Biochemist: The target is a helix-turn-helix protein from Roseibium suaedae, with this sequence: MAKVHPNPKPNKPRHFIREWRKHRGMTMEQLAEAAGVTQGSISQLERGQINYTQPTLEAIAKALFCSPADLIMHTPDHAAADDWMARFFRERSLDELKRIEQMLRAAFPEETALKTNHK

The starting binder is a three-helix miniprotein: GVEEDEAIVEALERIAELVFQIGARNPNPSEQQRRILRFAVEEAAVALNQLLRRVERMEREDGEHRERYRDMRIRLKALRDRMMDFWQEHLRQ

Co-folded model of the target and the binder:
Amino acid sequence: MAKVHPNPKPNKPRHFIREWRKHRGMTMEQLAEAAGVTQGSISQLERGQINYTQPTLEAIAKALFCSPADLIMHTPDHAAADDWMARFFRERSLDELKRIEQMLRAAFPEETALKTNHK
Amino acid sequence: GVEEDEAIVEALERIAELVFQIGARNPNPSEQQRRILRFAVEEAAVALNQLLRRVERMEREDGEHRERYRDMRIRLKALRDRMMDFWQEHLRQ
């Protein structure tokens, strides 16, 4: 009975909504609000009690910053989900966010600069 | 504390503004630039979701700073919705 993937029931649609939700750090309530559905609907979908509709799948994918295909075809890539140090000290630090800002400025120097003359 | 939480909100707002500026000025970034933009949005989204959960808890529990936490919650939810729209329009394949 051991499986590599989370265990959907045999006669229910398979999807990875719960895995993607956890990967993005959302509670069921947060996902429901972001996707414009009820928390009950998210709970029922994750337990395999109902099937998704295409509009609901699209809304969930948008809220999870992924595609509908991702929700059906893939778990998220393995992350260091067991990294207790990052989790224990994860108050998403200003230093990490400042590094992200610097990375964006470096990758998009023209788009993130003040308007300049062009020759 | 509450000041630290506010600083994180402000940092997320700055990242999002850069992301939106980039989208407006470069609708067709290179493959490498797209990977960097996608990474930045994904990391900011995780940080936003984690902070939002804390902010909602503190709004209920910290009577002294409830109004500041309420303000942060409103800002974070609006930012999340805008980032979701940006993702859909620019980064979803």

Where do they meet?

Structural biologist: Every structure and binding outcome here is computed, and none is measured. The binder's first two helices cover a hydrophobic patch formed by target L97, I100, M103, L104 and F108. Its second and third helices surround target F65, near the charged target residues R24, E33 and K62.

Biochemist: Does R53M, in the second helix, make this binder stickier?

Structural biologist: No, it is predicted to be about equally sticky, so it is not kept. Arginine hydrogen-bonds to target Q30 and the G25 backbone and rests against T27. Methionine only grazes them, which suggests those bonds add little net benefit.

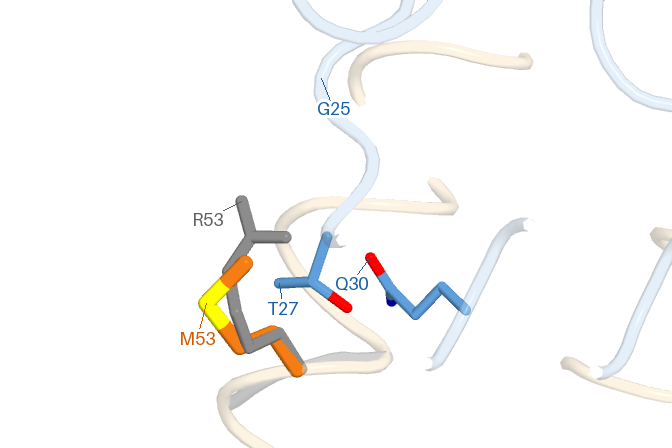
R53M beside target G25, T27 and Q30, with the old side chain gray (overlaid on the new pose), the new one orange and target residues blue. In every panel, a dashed line is a polar contact in that particular model; the discussion ignores those that don't recur across predictions.

Biochemist: Is N49F, in the same helix, a stronger or weaker binder?

Structural biologist: Stronger, by prediction, and it becomes the working design. Phenylalanine gives up asparagine's hydrogen bond to the target R24 backbone but lies against both M26 and Q30, probably burying more surface. Elsewhere, binder E43 gains a salt bridge to target R87, and binder Q50 a bond to the target F88 backbone.

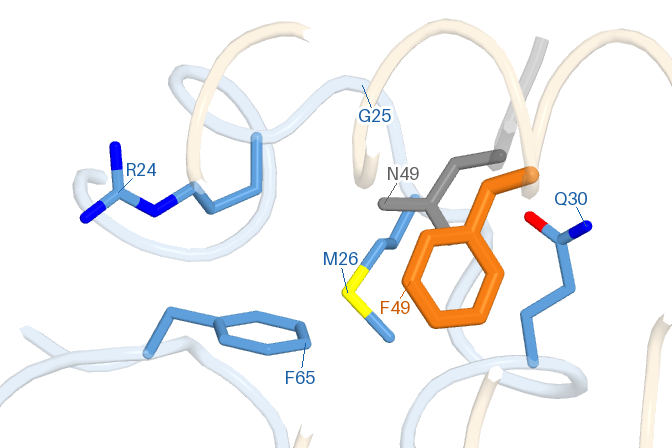
N49F with target R24, M26, Q30 and F65.

Biochemist: Does binding rise after R14P and F49W together?

Structural biologist: No, predicted binding falls sharply. Tryptophan reaches target A34 as well as M26 and Q30, but proline removes the first helix's salt bridge to target E101 and may distort that helix. Either substitution could be responsible.

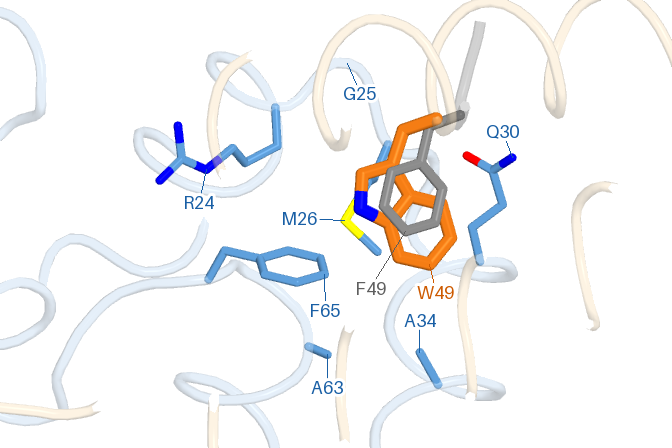
F49W with target M26, Q30, A34 and F65.

Biochemist: Is V41Q with K77A an improvement?

Structural biologist: No, it is a predicted regression. In the second helix, valine's contact with target F65 disappears, as does lysine's salt bridge from the third helix to target E33. The binder also shifts, and its E42 separates from target R24. The two substitutions' effects cannot be told apart.

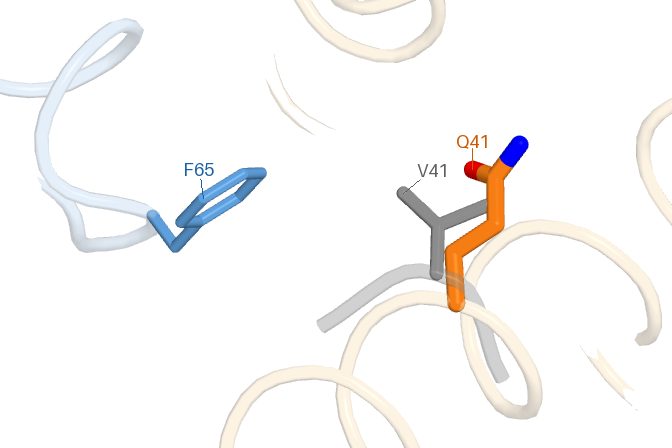
V41Q with target F65.

Biochemist: Does Q50V make the binder stickier?

Structural biologist: No, the prediction is less sticky. From the second helix, glutamine hydrogen-bonds to the backbone of target F88 and R90. Valine is shorter, has no polar group to replace those bonds, and makes no lasting contact.

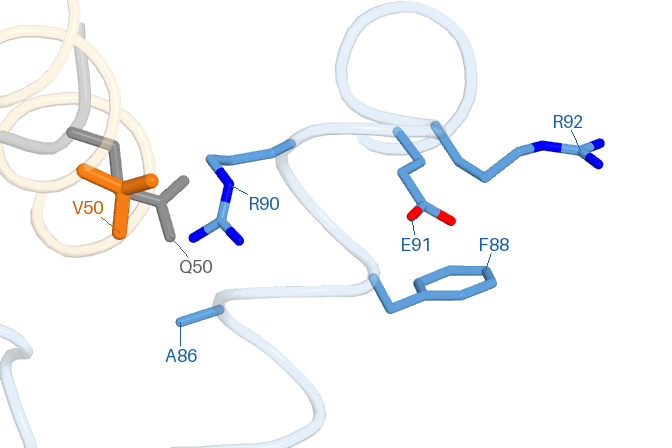
Q50V with target F88, R90 and R92.

Biochemist: Is I8A with E43A stronger or weaker?

Structural biologist: Neither, it is modelled about on par, and the working design stays. In the first helix, position 8 only brushes target L94 and L97 either way. In the second, alanine 43 still meets target I100 but loses the salt bridges to R87 and R92. Those seem dispensable here, though a new contact between binder F39 and target W84 may compensate.

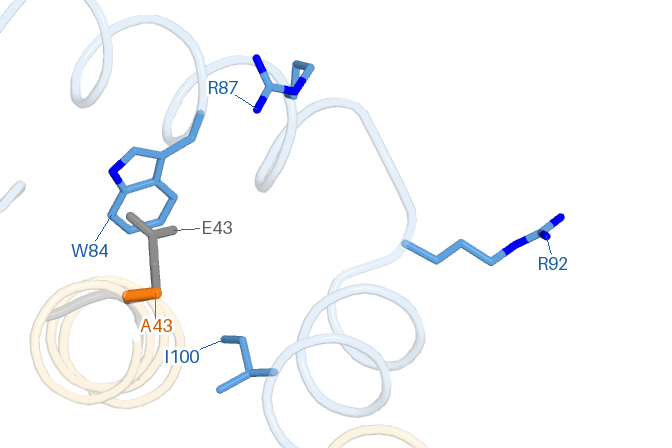
E43A with target W84, R87, R92 and I100.

Biochemist: Does binding rise with A40M?

Structural biologist: No, computed binding falls. This second-helix alanine sits against target L104, and methionine adds I100 and M103. However, binder I36 and F39 lose target M103, and binder Q33 loses its bond to target A107. The larger side chain probably props the helices apart.

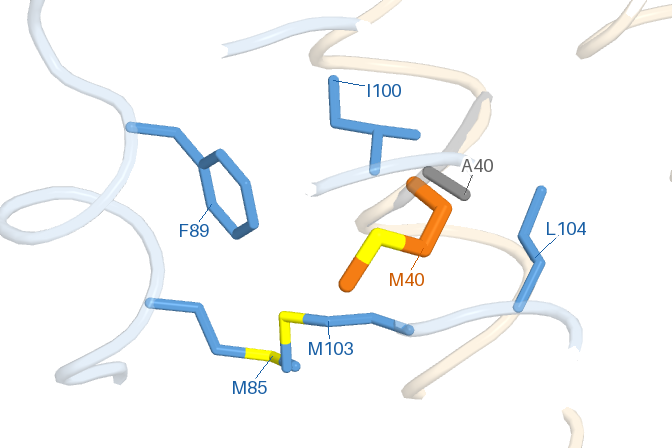
A40M with target I100, M103 and L104.

Biochemist: Is Q88M, in the third helix, an improvement?

Structural biologist: No, the models show a regression. Both side chains lie against target K62, but an amide may be a better neighbour for a charged lysine. Binder E43, F49 and Q50 also lose contacts, so the cause need not be local.

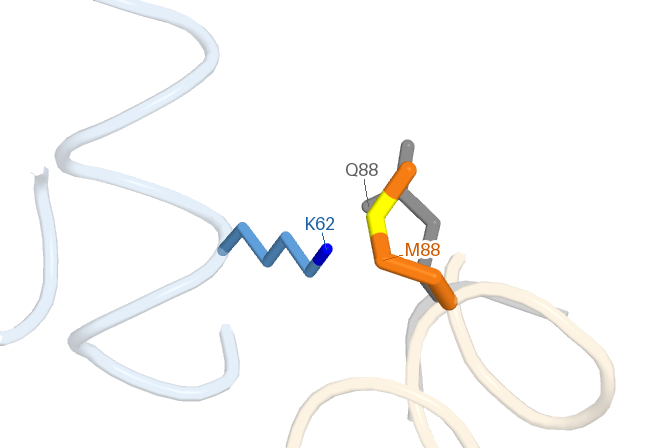
Q88M with target K62.

Biochemist: Does Q50Y make it stickier?

Structural biologist: No, it is expected to be less sticky. Tyrosine hardly reaches target R90 and reproduces neither of glutamine's backbone bonds. Given the valine result, a flexible amide seems to fit here better than a branched or aromatic side chain.

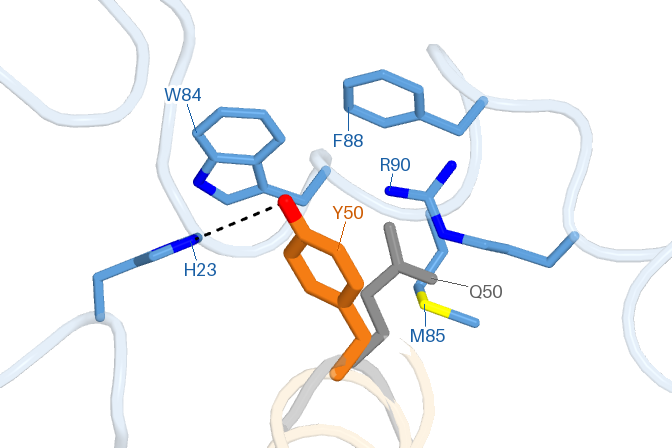
Q50Y with target F88 and R90, the old binder overlaid on the new pose.

Biochemist: Is E43Q with Q50M stronger or weaker?

Structural biologist: Much weaker, in the prediction. Glutamine 43 keeps target I100 but cannot form salt bridges, while methionine 50 trades backbone bonds for contact with target F89. Binder V41 and E42 also lose target F65 and R24. The earlier designs make position 50 the likelier cause, but this pair does not isolate it.

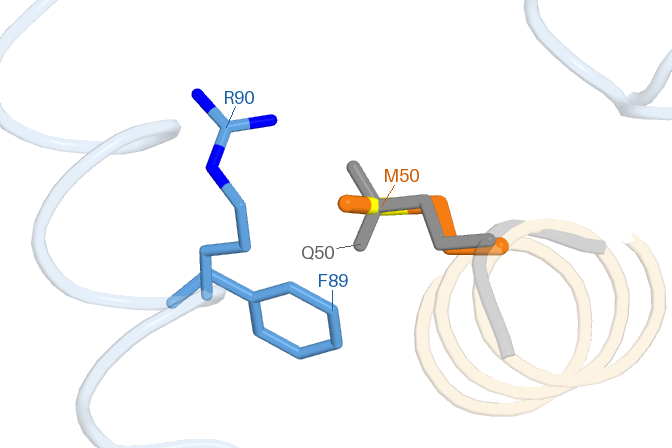
Q50M with target F89 and R90, the old binder overlaid on the new pose.

Biochemist: Does binding rise after V41Y?

Structural biologist: No, it is predicted to fall. Valine sits against target F65, whereas tyrosine scarcely meets it, and binder M83 loses that ring too. A compact hydrophobic residue appears to suit this spot better than a bulky or polar one.

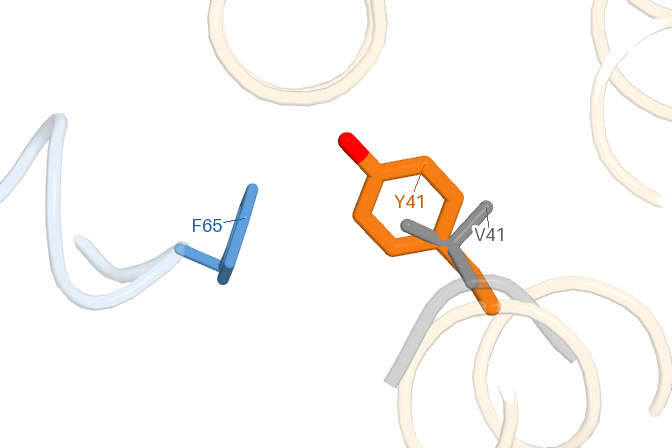
V41Y with target F65.

Biochemist: Does D85A improve on the working design?

Structural biologist: No, it is a computed regression. The third-helix aspartate forms a salt bridge with target K62, which the short, uncharged alanine cannot do. That lysine seems to benefit from an acidic partner.

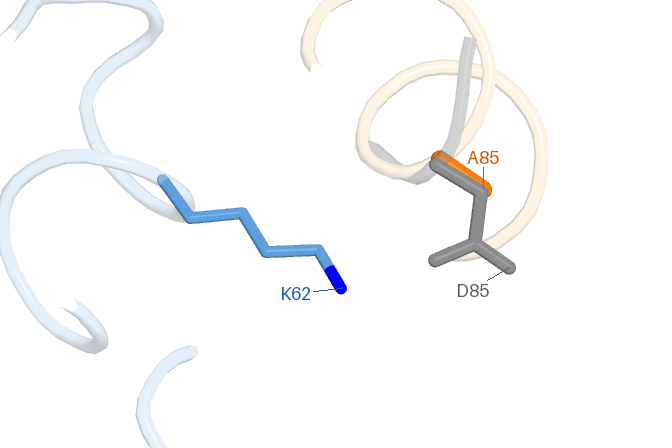
D85A with target K62.

Biochemist: Does K77Y make the binder stickier?

Structural biologist: No, the models make it less sticky. Lysine lies along target E33 and pairs with its charge, while tyrosine makes only glancing contact. Both replacements tried here remove that bridge, which points to a need for positive charge.

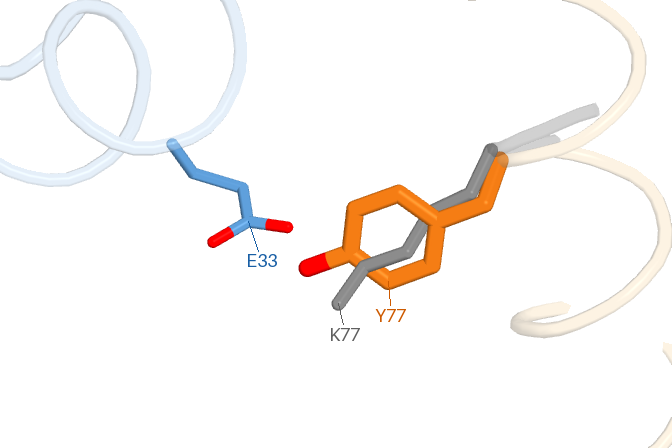
K77Y with target E33.

Biochemist: Is I22V with F39N stronger or weaker?

Structural biologist: Weaker, as modelled. In the first helix, isoleucine touches target L104, F108 and T112, but valine keeps only F108. In the second, asparagine largely loses phenylalanine's contact with target M103. Both reduce coverage of the hydrophobic patch, and either could explain the drop.

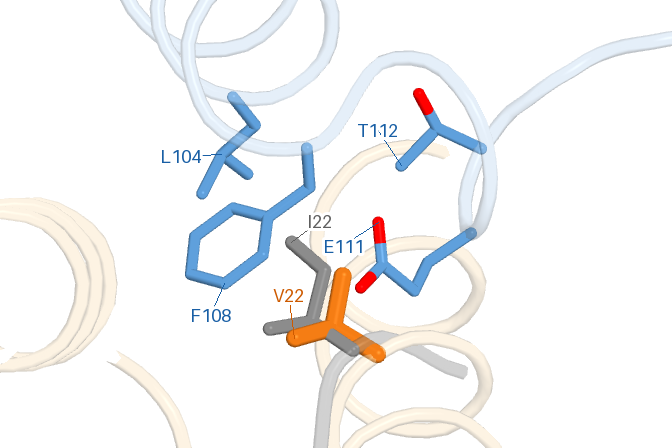
I22V with target L104, F108 and T112.

Biochemist: Does binding rise with A11T and W87Y?

Structural biologist: Yes, predicted binding rises, and both enter the working design. Threonine, in the first helix, adds target L94 to alanine's contact with L97. Tyrosine, in the third, keeps tryptophan's contacts with target F65 and C66 and adds a hydrogen bond to the F65 backbone. Either or both may provide the gain.

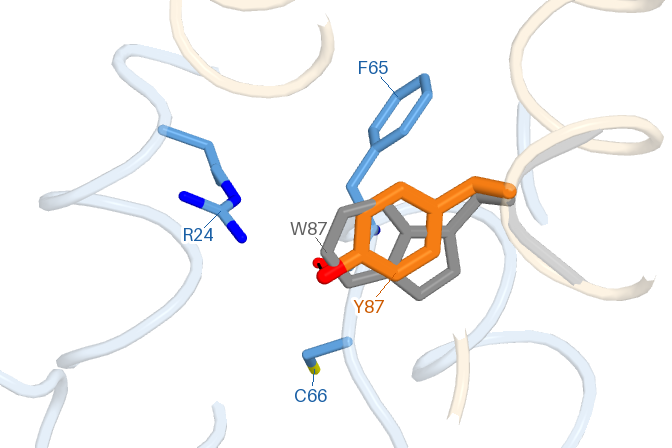
W87Y with target R24, F65 and C66.

Biochemist: Is M84W an improvement?

Structural biologist: No, it is a large predicted regression. This third-helix methionine nestles among target A34, K62, A63 and F65, and tryptophan retains only F65. Binder E42 also loses its bridge to target R24. The rigid ring is probably too large for a niche that a flexible chain can fill.

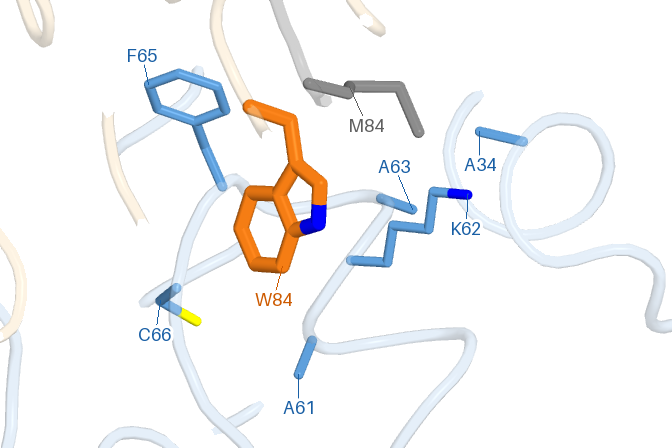
M84W with target A34, K62, A63 and F65.

Biochemist: Does Q33N, in the second helix, make it stickier?

Structural biologist: No, it is computed to be about equally sticky and is not kept. The shorter amide loses the hydrogen bond to the target A107 backbone but still touches F108, so that bond seems to matter little.

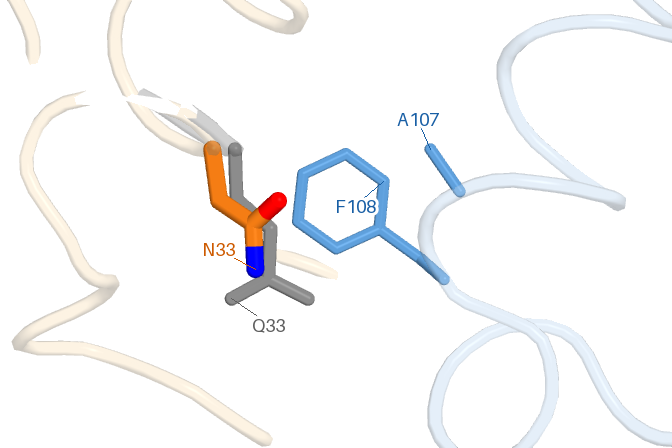
Q33N with target A107 and F108.

Biochemist: Is L51H stronger or weaker than the working design?

Structural biologist: Stronger, by prediction, and it is kept. The second-helix leucine has no lasting target contact, whereas histidine hydrogen-bonds to the backbone of R92, in a target loop. That new anchor plausibly outweighs the lost contact between binder A47 and target L97.

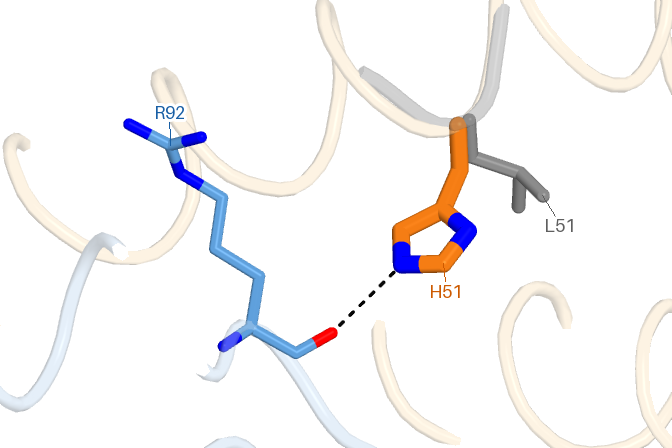
L51H with target R92.

Biochemist: Which design is best overall?

Structural biologist: The one carrying A11T, N49F, L51H and W87Y, which is predicted to bind far better than the start, with a confidently modelled interface. Its sequence is: GVEEDEAIVETLERIAELVFQIGARNPNPSEQQRRILRFAVEEAAVALFQHLRRVERMEREDGEHRERYRDMRIRLKALRDRMMDFYQEHLRQ

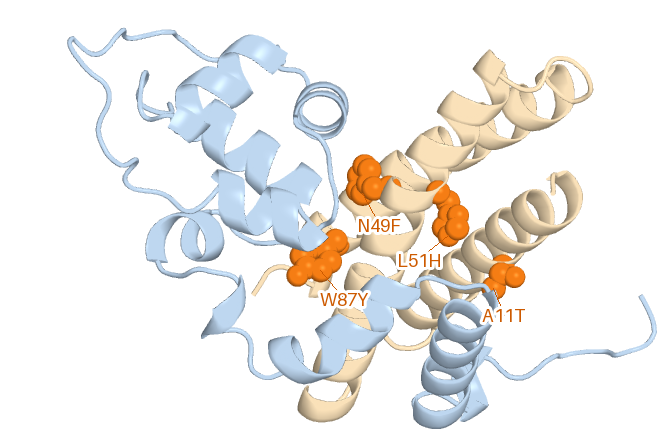
The final complex, with the target pale blue, the binder pale orange and side chains that differ from the start as orange spheres.

Biochemist: What does this target want from a binder?

Structural biologist: The predictions favor closely fitted hydrophobic side chains. Binder I15, L18, I22, I36 and F39 cover the target's patch from L97 to F108, with a small alanine at 40. Around target F65, they favor compact V41, flexible M84 and an aromatic at 49, where phenylalanine works. Binder T11 and Y87 are supported as a pair.

Among polar contacts, they favor binder K77 opposite target E33, binder D85 and Q88 beside target K62, glutamine at 50, and histidine at 51 to reach the target R92 backbone. Binder positions 33 and 53 look more forgiving. The changes to avoid are added bulk at 40, 41 or 84, loss of the charges at 77 or 85, hydrophobic replacements at 50 or 88, and probably proline within the first helix.